Designing a minibinder against a thioredoxin family protein

A tryptophan on a loop, just ahead of the paired cysteines typical of thioredoxins, is the most distinctive residue of this site. The target is a thioredoxin family protein, and the binder is a helical minibinder of 92 residues. All structures here are computed, as is every verdict on whether a change helps, harms or preserves binding; nothing is measured.

Target sequence: MRELKSIEEFQVEKNKGKTIFFFTADWCGDCVYIKPVMPEIEAAHPDFTFIQVDRDEFIDLCGELSIMGIPSFVAFENGKETGRFVNKDRKTQAEIESFIKNLA

Starting binder: SLNDTNKELKKILRRIIKALKKHKNDPKLSKKHRKLAETYLASVEQYAEKEEFNEKQKRRILKVLKRIFGHFPKLSKDAKKALEEVVKILNQ

Backbone model:
């Protein structure tokens, strides 16, 4: 999964069609648990751009977005937030797929 | 020693958690700063759930703590001083 490199990139990418930001950190056990399934999720949703955001590197952005726990997901379409799956709980592949399907 | 920076870091985290819980309820705090304080509290609480930190984890936590003090420089004098000492040790 592509990693966010800057705040400028976040602003650009949230305005490009359908984008899902995946908020995570290496130290987060629940995040490590779901990372291996993310390639399959990406392949199932080719109309979305998936971008991984390191919560520690981008902690202030997370504050602005109210990302109160990880792993978490926030979806944008053309600069507007279309949905979020934000909490500190471990998430399954099935739950993430359901979240994405319900963005429509 | 091996446990000295872990012990100090856990003390810092506990002090910052206490300070953020109090600070986020300050009626003078703007909406923006309240959201930051709540997010910082959630992040620091997740770190505090761990018993030990490896060197990579310690450096990532220090980076976040520096950001917190960037926005709330008077949050905790003692925790800020302790943070500076841990940074010196880890940069040796």
């Amino acid at each position: 999964m592509r990693e966010l490199k800057s705040i400028e990139e976040f602003q650009v990418e949230k305005n490009k069609g359908k984008t899902i930001f995946f908020f995570t950190a290496d130290w987060c056990g629940d995040c490590v648990y779901i990372k291996p399934v993310m390639p399959e999720i990406e392949a199932a949703h080719p109309d979305f751009t998936f971008i991984q955001v390191d919560r520690d590197e981008f902690i202030d952005l997370c504050g602005e977005l109210s990302i109160m726990g990880i792993p978490s997901f926030v979806a944008f379409e053309n600069g507007k937030e279309t949905g979020r799956f934000v909490n500190k709980d471990r998430k399954t592949q099935a739950e993430i797929e359901s979240f994405i399907k319900n963005l429509a | 020693s091996l446990n000295d920076t872990n012990k100090e870091l856990k003390k810092i985290l506990r002090r910052i958690i206490k300070a953020l819980k109090k600070h986020k309820n300050d009626p003078k705090l703007s909406k923006k700063h309240r959201k930051l304080a709540e997010t910082y509290l959630a992040s620091v609480e997740q770190y505090a759930e761990k018993e030990e930190f490896n060197e990579k984890q310690k450096r990532r936590i220090l980076k976040v703590l520096k950001r917190i003090f960037g926005h709330f420089p008077k949050l905790s004098k003692d925790a800020k001083k302790a943070l500076e000492e841990v940074v010196k040790i880890l940069n040796q």

In the starting model, binder Q46 and Y47 lie against that tryptophan, target W27. The binder's second and third helices also reach target M68, the acidic D54 and D56, and a helix bearing I59, D60 and G63. Each mutant is made from and compared with the reference, the best design so far, which is initially the starting binder.

The first mutant carries E85K in the binder's fourth helix, where the glutamate has no lasting contact with the target. It comes out level in the prediction. The lysine makes no lasting contact either, which probably explains why reversing the charge matters so little. The reference stays.

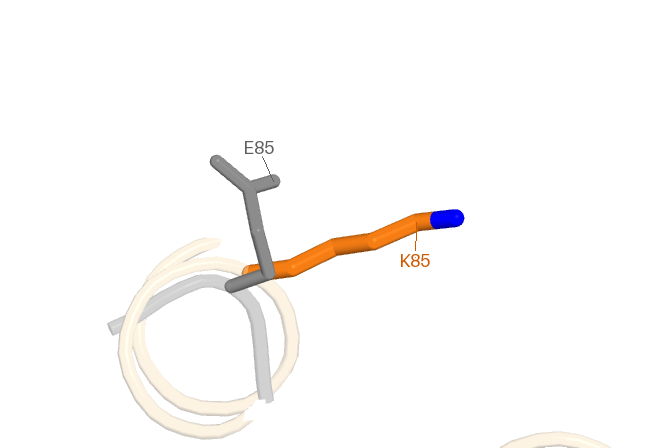
Binder substitution E85K, with no target residue near enough to draw; close-ups show the old side chain in gray, the new one in orange and target residues in blue. Here and below, any dashes link polar atoms that lie close in one sampled model; the text counts only contacts that most of the models share.

K50R changes a binder loop lysine that only grazes target W27. The prediction is again about even, and K50 stays. Arginine brushes the ring just as lightly, so one long, positive side chain seems to serve as well as the other.

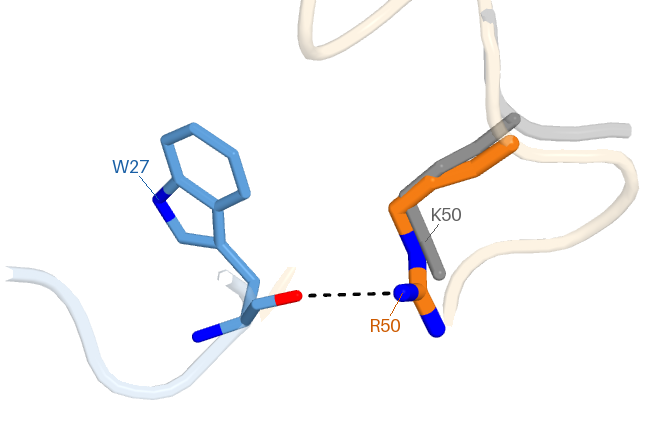
Binder K50R beside target W27.

A42K and K56L come together. Binder A42, in the second helix, rests on target M68, while K56, in the third, forms a salt bridge with target D26. This mutant comes out far behind in the prediction. It has no reliable placement on the target, so crowding by the new lysine and loss of the salt bridge are only possible causes, and they cannot be separated.

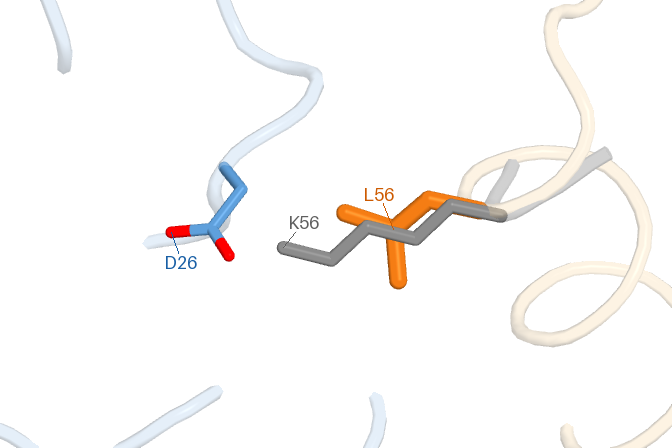
Binder K56L near target D26, with the mutant laid onto the reference pose.

V64A shortens a valine in the binder's third helix that sits against target D56. The prediction puts it far ahead, and it becomes the reference. Alanine touches both D56 and I59. Elsewhere, binder T39 trades target C62 for S66 and M68, and binder Q46 gains a hydrogen bond to the backbone of target I70, although binder L36 and E38 lose some packing. The smaller side chain probably lets the helices settle into a better fit.

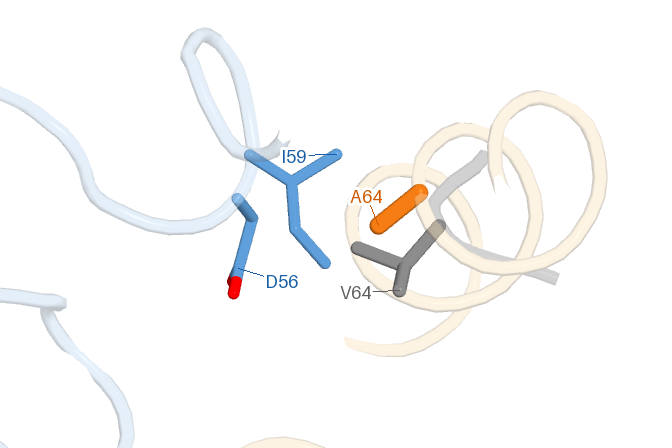
Binder V64A with target D56 and I59.

The next mutant pairs E38L with T39V in the second helix. Binder E38 skims target M68, while T39 lies against target G63, S66, I67 and M68. The pair falls far behind in the prediction. Leucine still hardly reaches M68, valine exchanges I67 for C62, and binder F53 leaves target W27. Threonine's hydroxyl may suit this partly polar surface better than a methyl group, but neither substitution is tested alone.

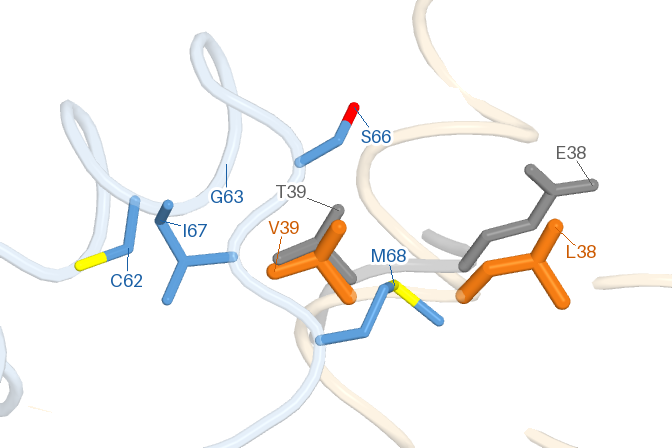
Binder T39V and E38L with target C62, G63, S66, I67 and M68.

F53L and A64Q replace the binder loop phenylalanine that touches target W27 and the alanine facing target D56 and I59. In the prediction, this mutant trails by a wide margin. Leucine has no stable contact. Glutamine hydrogen-bonds to D56 but gives up I59, and binder T39 slips off target S66 and M68. Either the missing ring or renewed bulk at position 64 could be responsible.

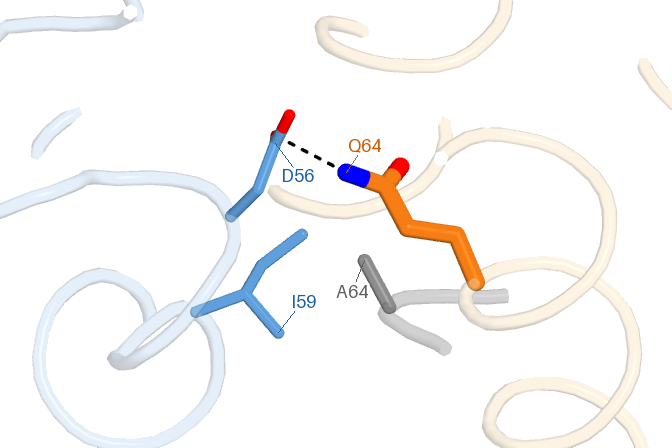
Binder A64Q with target D56 and I59.

F53W, on its own, enlarges the binder ring that leans on target W27. It comes out far behind in the prediction. The new tryptophan keeps no steady hold on the target, suggesting that this spot needs phenylalanine's size and shape as well as its aromatic character.

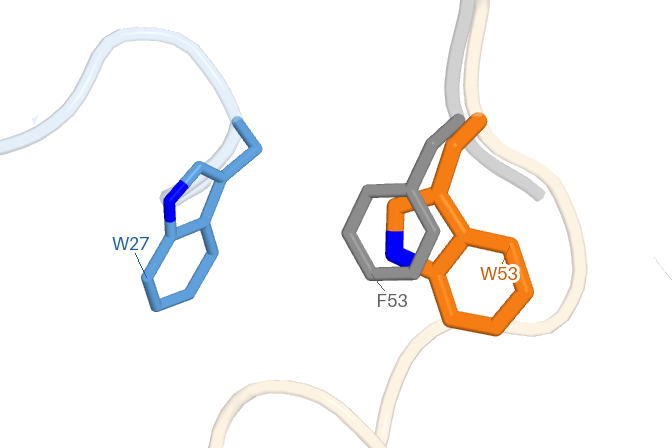
Binder F53W beside target W27.

A64S adds a hydroxyl to the binder alanine packed against target D56 and I59. The prediction places it behind the reference. Serine keeps the same partners, so the contacts do not explain the loss; partly burying a polar group beside isoleucine may carry a cost.

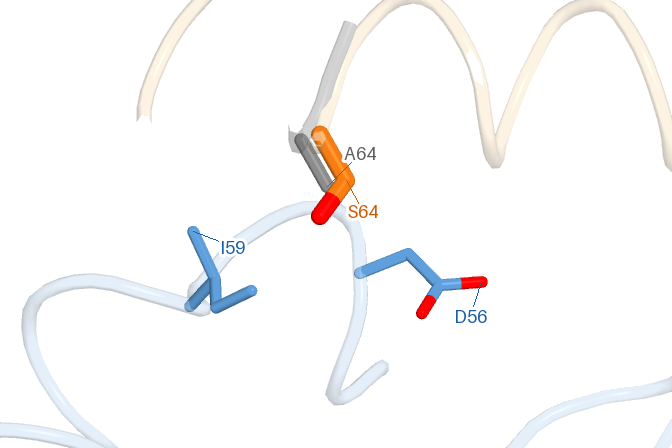
Binder A64S with target D56 and I59.

Q46R alters the second-helix glutamine that lies on target W27 and hydrogen-bonds to the backbone of target I70. This mutant lands far behind in the prediction. No dependable arrangement of the complex emerges. A longer, charged side chain plausibly cannot fit where the neutral amide does.

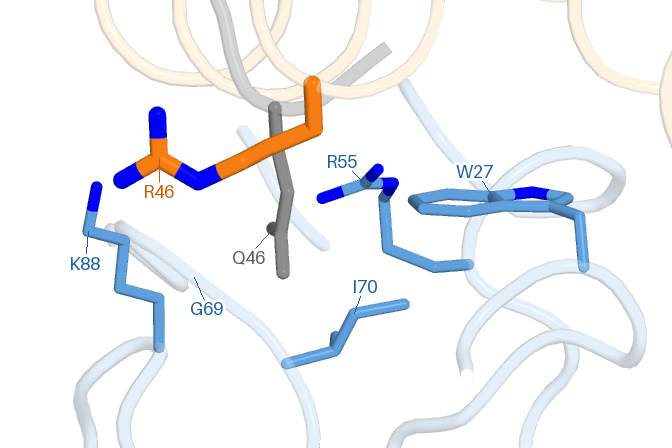
Binder Q46R, overlaid on the reference pose, with target W27, R55, G69, I70 and K88.

Y40V replaces a second-helix tyrosine that packs against target I59 and hydrogen-bonds to target D60. The prediction leaves it far behind. Valine still meets I59 but loses the hydrogen bond, and its neighbours shift: binder L36 leaves target G63, and binder T39 leaves target S66 and M68. A short, branched side chain probably fills this space too poorly to hold the helix in position.

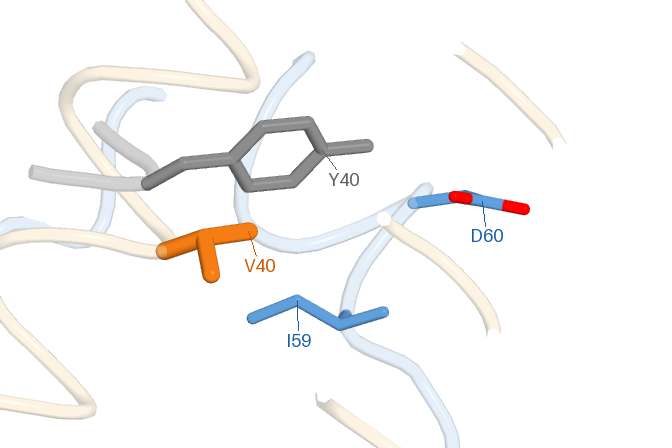
Binder Y40V with target I59 and D60.

One turn earlier on that helix, L36F changes a leucine resting on target G63. It too comes out far behind in the prediction. Phenylalanine reaches target E64 as well as G63, but binder T39 loses target S66 and M68, and binder A64 loses target I59. The larger ring may prop the surfaces apart.

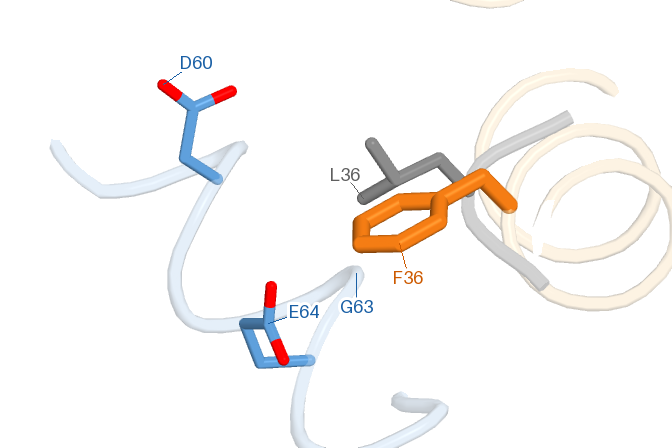
Binder L36F with target D60, G63 and E64.

Q57H exchanges a third-helix glutamine that touches target W27. The mutant finishes a long way behind in the prediction. Histidine also touches W27, and the only contact lost is between binder A64 and target I59. The stiffer side chain might displace the helix, though the contacts hardly account for so large a drop.

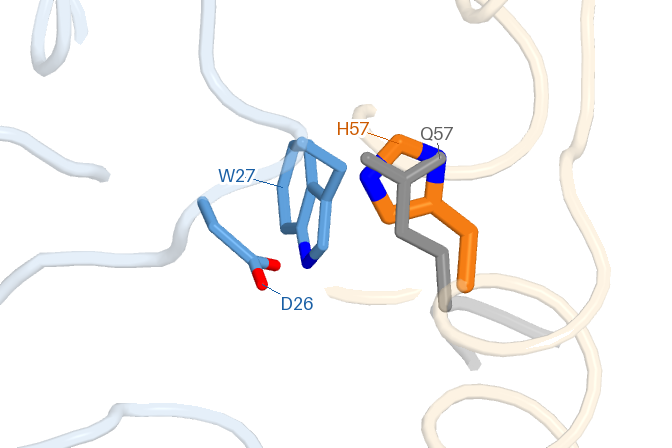
Binder Q57H with target D26 and W27.

Y40F removes the hydroxyl from the binder tyrosine that lies on target I59 and bonds to target D60. It comes out ahead in the prediction and joins V64A in the reference. Phenylalanine covers target I59 and G63, while binder Y47 gains packing against target R55 and binder Q57 now touches and hydrogen-bonds to target D26. Taken with Y40V, this suggests that the ring is what matters. The bond to D60 may not repay the cost of stripping water from its polar partners.

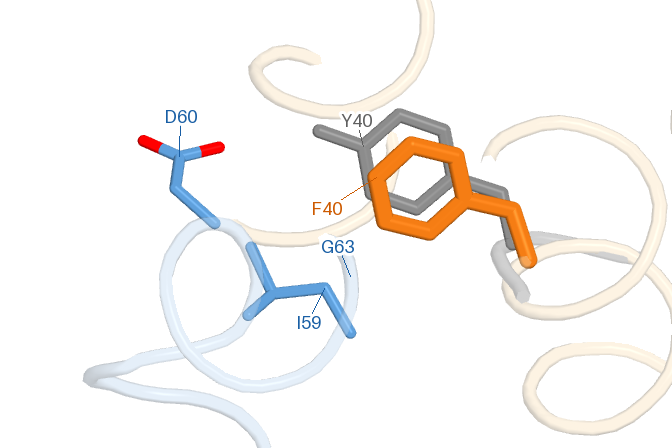
Binder Y40F with target I59, D60 and G63.

Q46Y puts a ring in place of the binder glutamine that meets target W27 and the I70 backbone. The prediction has it far behind the new reference. As with arginine, the binder cannot be placed with confidence, which supports the inference that larger side chains do not fit here.

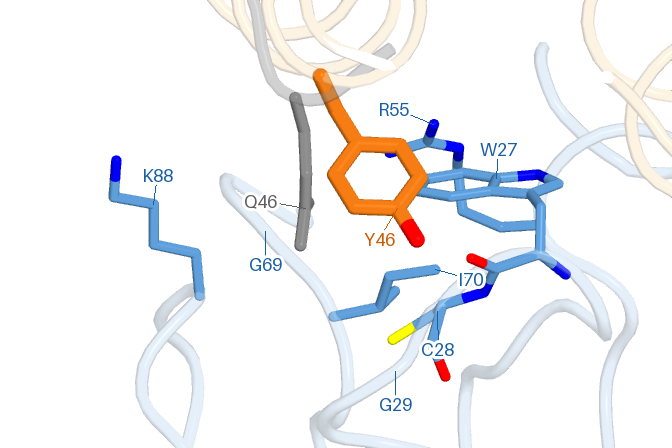
Binder Q46Y, overlaid on the reference pose, with target W27, R55, I70 and their neighbours.

D4I and E38K are made together. Binder D4, in a loop near the chain's start, has no persistent target contact, and binder E38 only brushes target M68. The pair moves ahead in the prediction, and both are carried forward. I4 remains off the interface, K38 packs against M68, and a backbone hydrogen bond appears between binder S43 and target R55. Lysine's long hydrocarbon stem suits methionine, and shedding negative charge may help against an acidic target, but the gain cannot be assigned to either substitution.

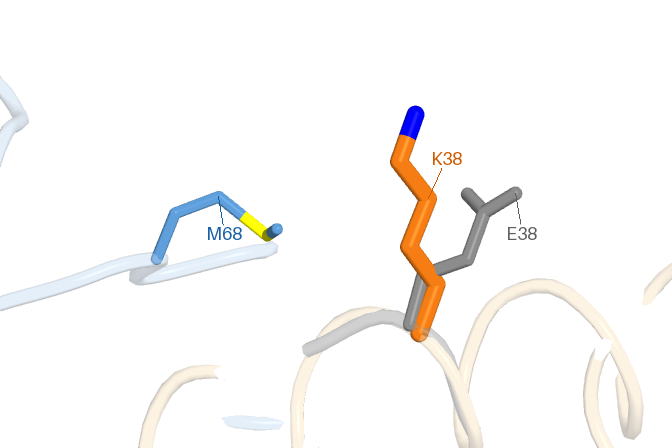
Binder E38K beside target M68.

K50M changes the binder loop lysine, which by now packs against target W27. This mutant drops behind in the prediction. Methionine keeps that contact, but binder F53 loses W27. At target R55, binder Q46 gains a hydrogen bond while the S43 backbone bond and Y47 packing disappear. Since arginine is tolerated in the starting binder, a charged tip may help keep this loop arranged.

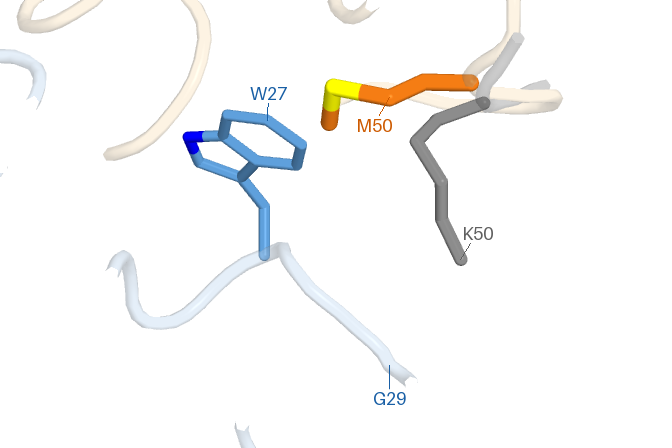
Binder K50M with target W27 and G29.

K38Q replaces the second-helix lysine lying on target M68. The prediction is roughly a tie, so K38 stays. Glutamine packs against M68 too, implying that this contact does not need a positive charge.

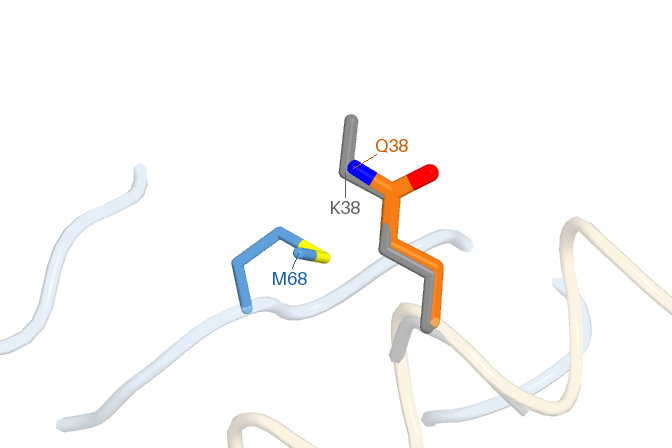
Binder K38Q beside target M68.

K32V and F53I alter a second-helix lysine that scarcely reaches target E64 and the loop phenylalanine on target W27. Together they come out far behind in the prediction. Neither new residue stays in contact with the target. The binder also loses the S43 backbone bond and Y47 packing at target R55, and the Q57 bond to target D26. Losing F53 is the likelier cause given the other mutants at that position, though K32V may contribute.

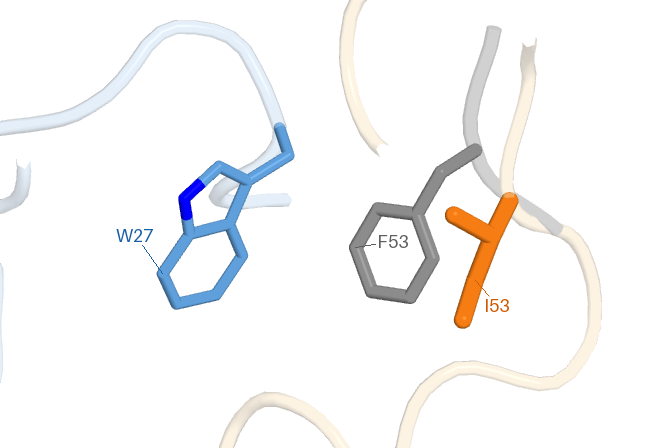
Binder F53I beside target W27.

The best design overall carries D4I, E38K, Y40F and V64A. It comes out far ahead of the starting binder in the prediction, with a confidently modelled interface.

Final binder: SLNITNKELKKILRRIIKALKKHKNDPKLSKKHRKLAKTFLASVEQYAEKEEFNEKQKRRILKALKRIFGHFPKLSKDAKKALEEVVKILNQ

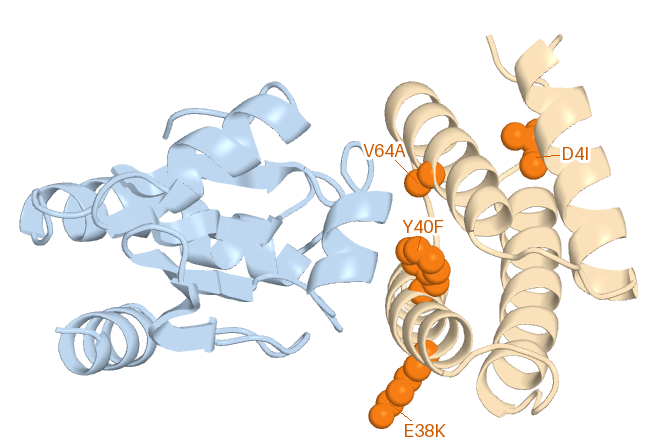
The whole final complex, with the target in pale blue, the binder in pale orange and side chains that differ from the start as orange spheres.

The predictions favor a binder that fits closely around target W27 and lies snugly on target I59 and G63. Around W27, they prefer glutamine at binder positions 46 and 57, where an amide can both pack and hydrogen-bond, phenylalanine at 53, and a long, positive side chain at 50. Along the target helix, they prefer a small, nonpolar alanine at binder position 64, a ring without a hydroxyl at 40, leucine over phenylalanine at 36, and probably threonine at 39. Lysine or glutamine at 38 can cover target M68. Binder Y47, R60, R67 and H71 supply polar partners for the target's acidic residues in the model, although no mutant tests them.

The predictions argue against larger side chains at binder positions 36, 46 and 64, a hydroxyl at 64, valine at 40, methionine at 50, histidine at 57, and replacing F53. On this target, they tend to favor side chains that let their neighbours fit well, even at the price of a hydrogen bond.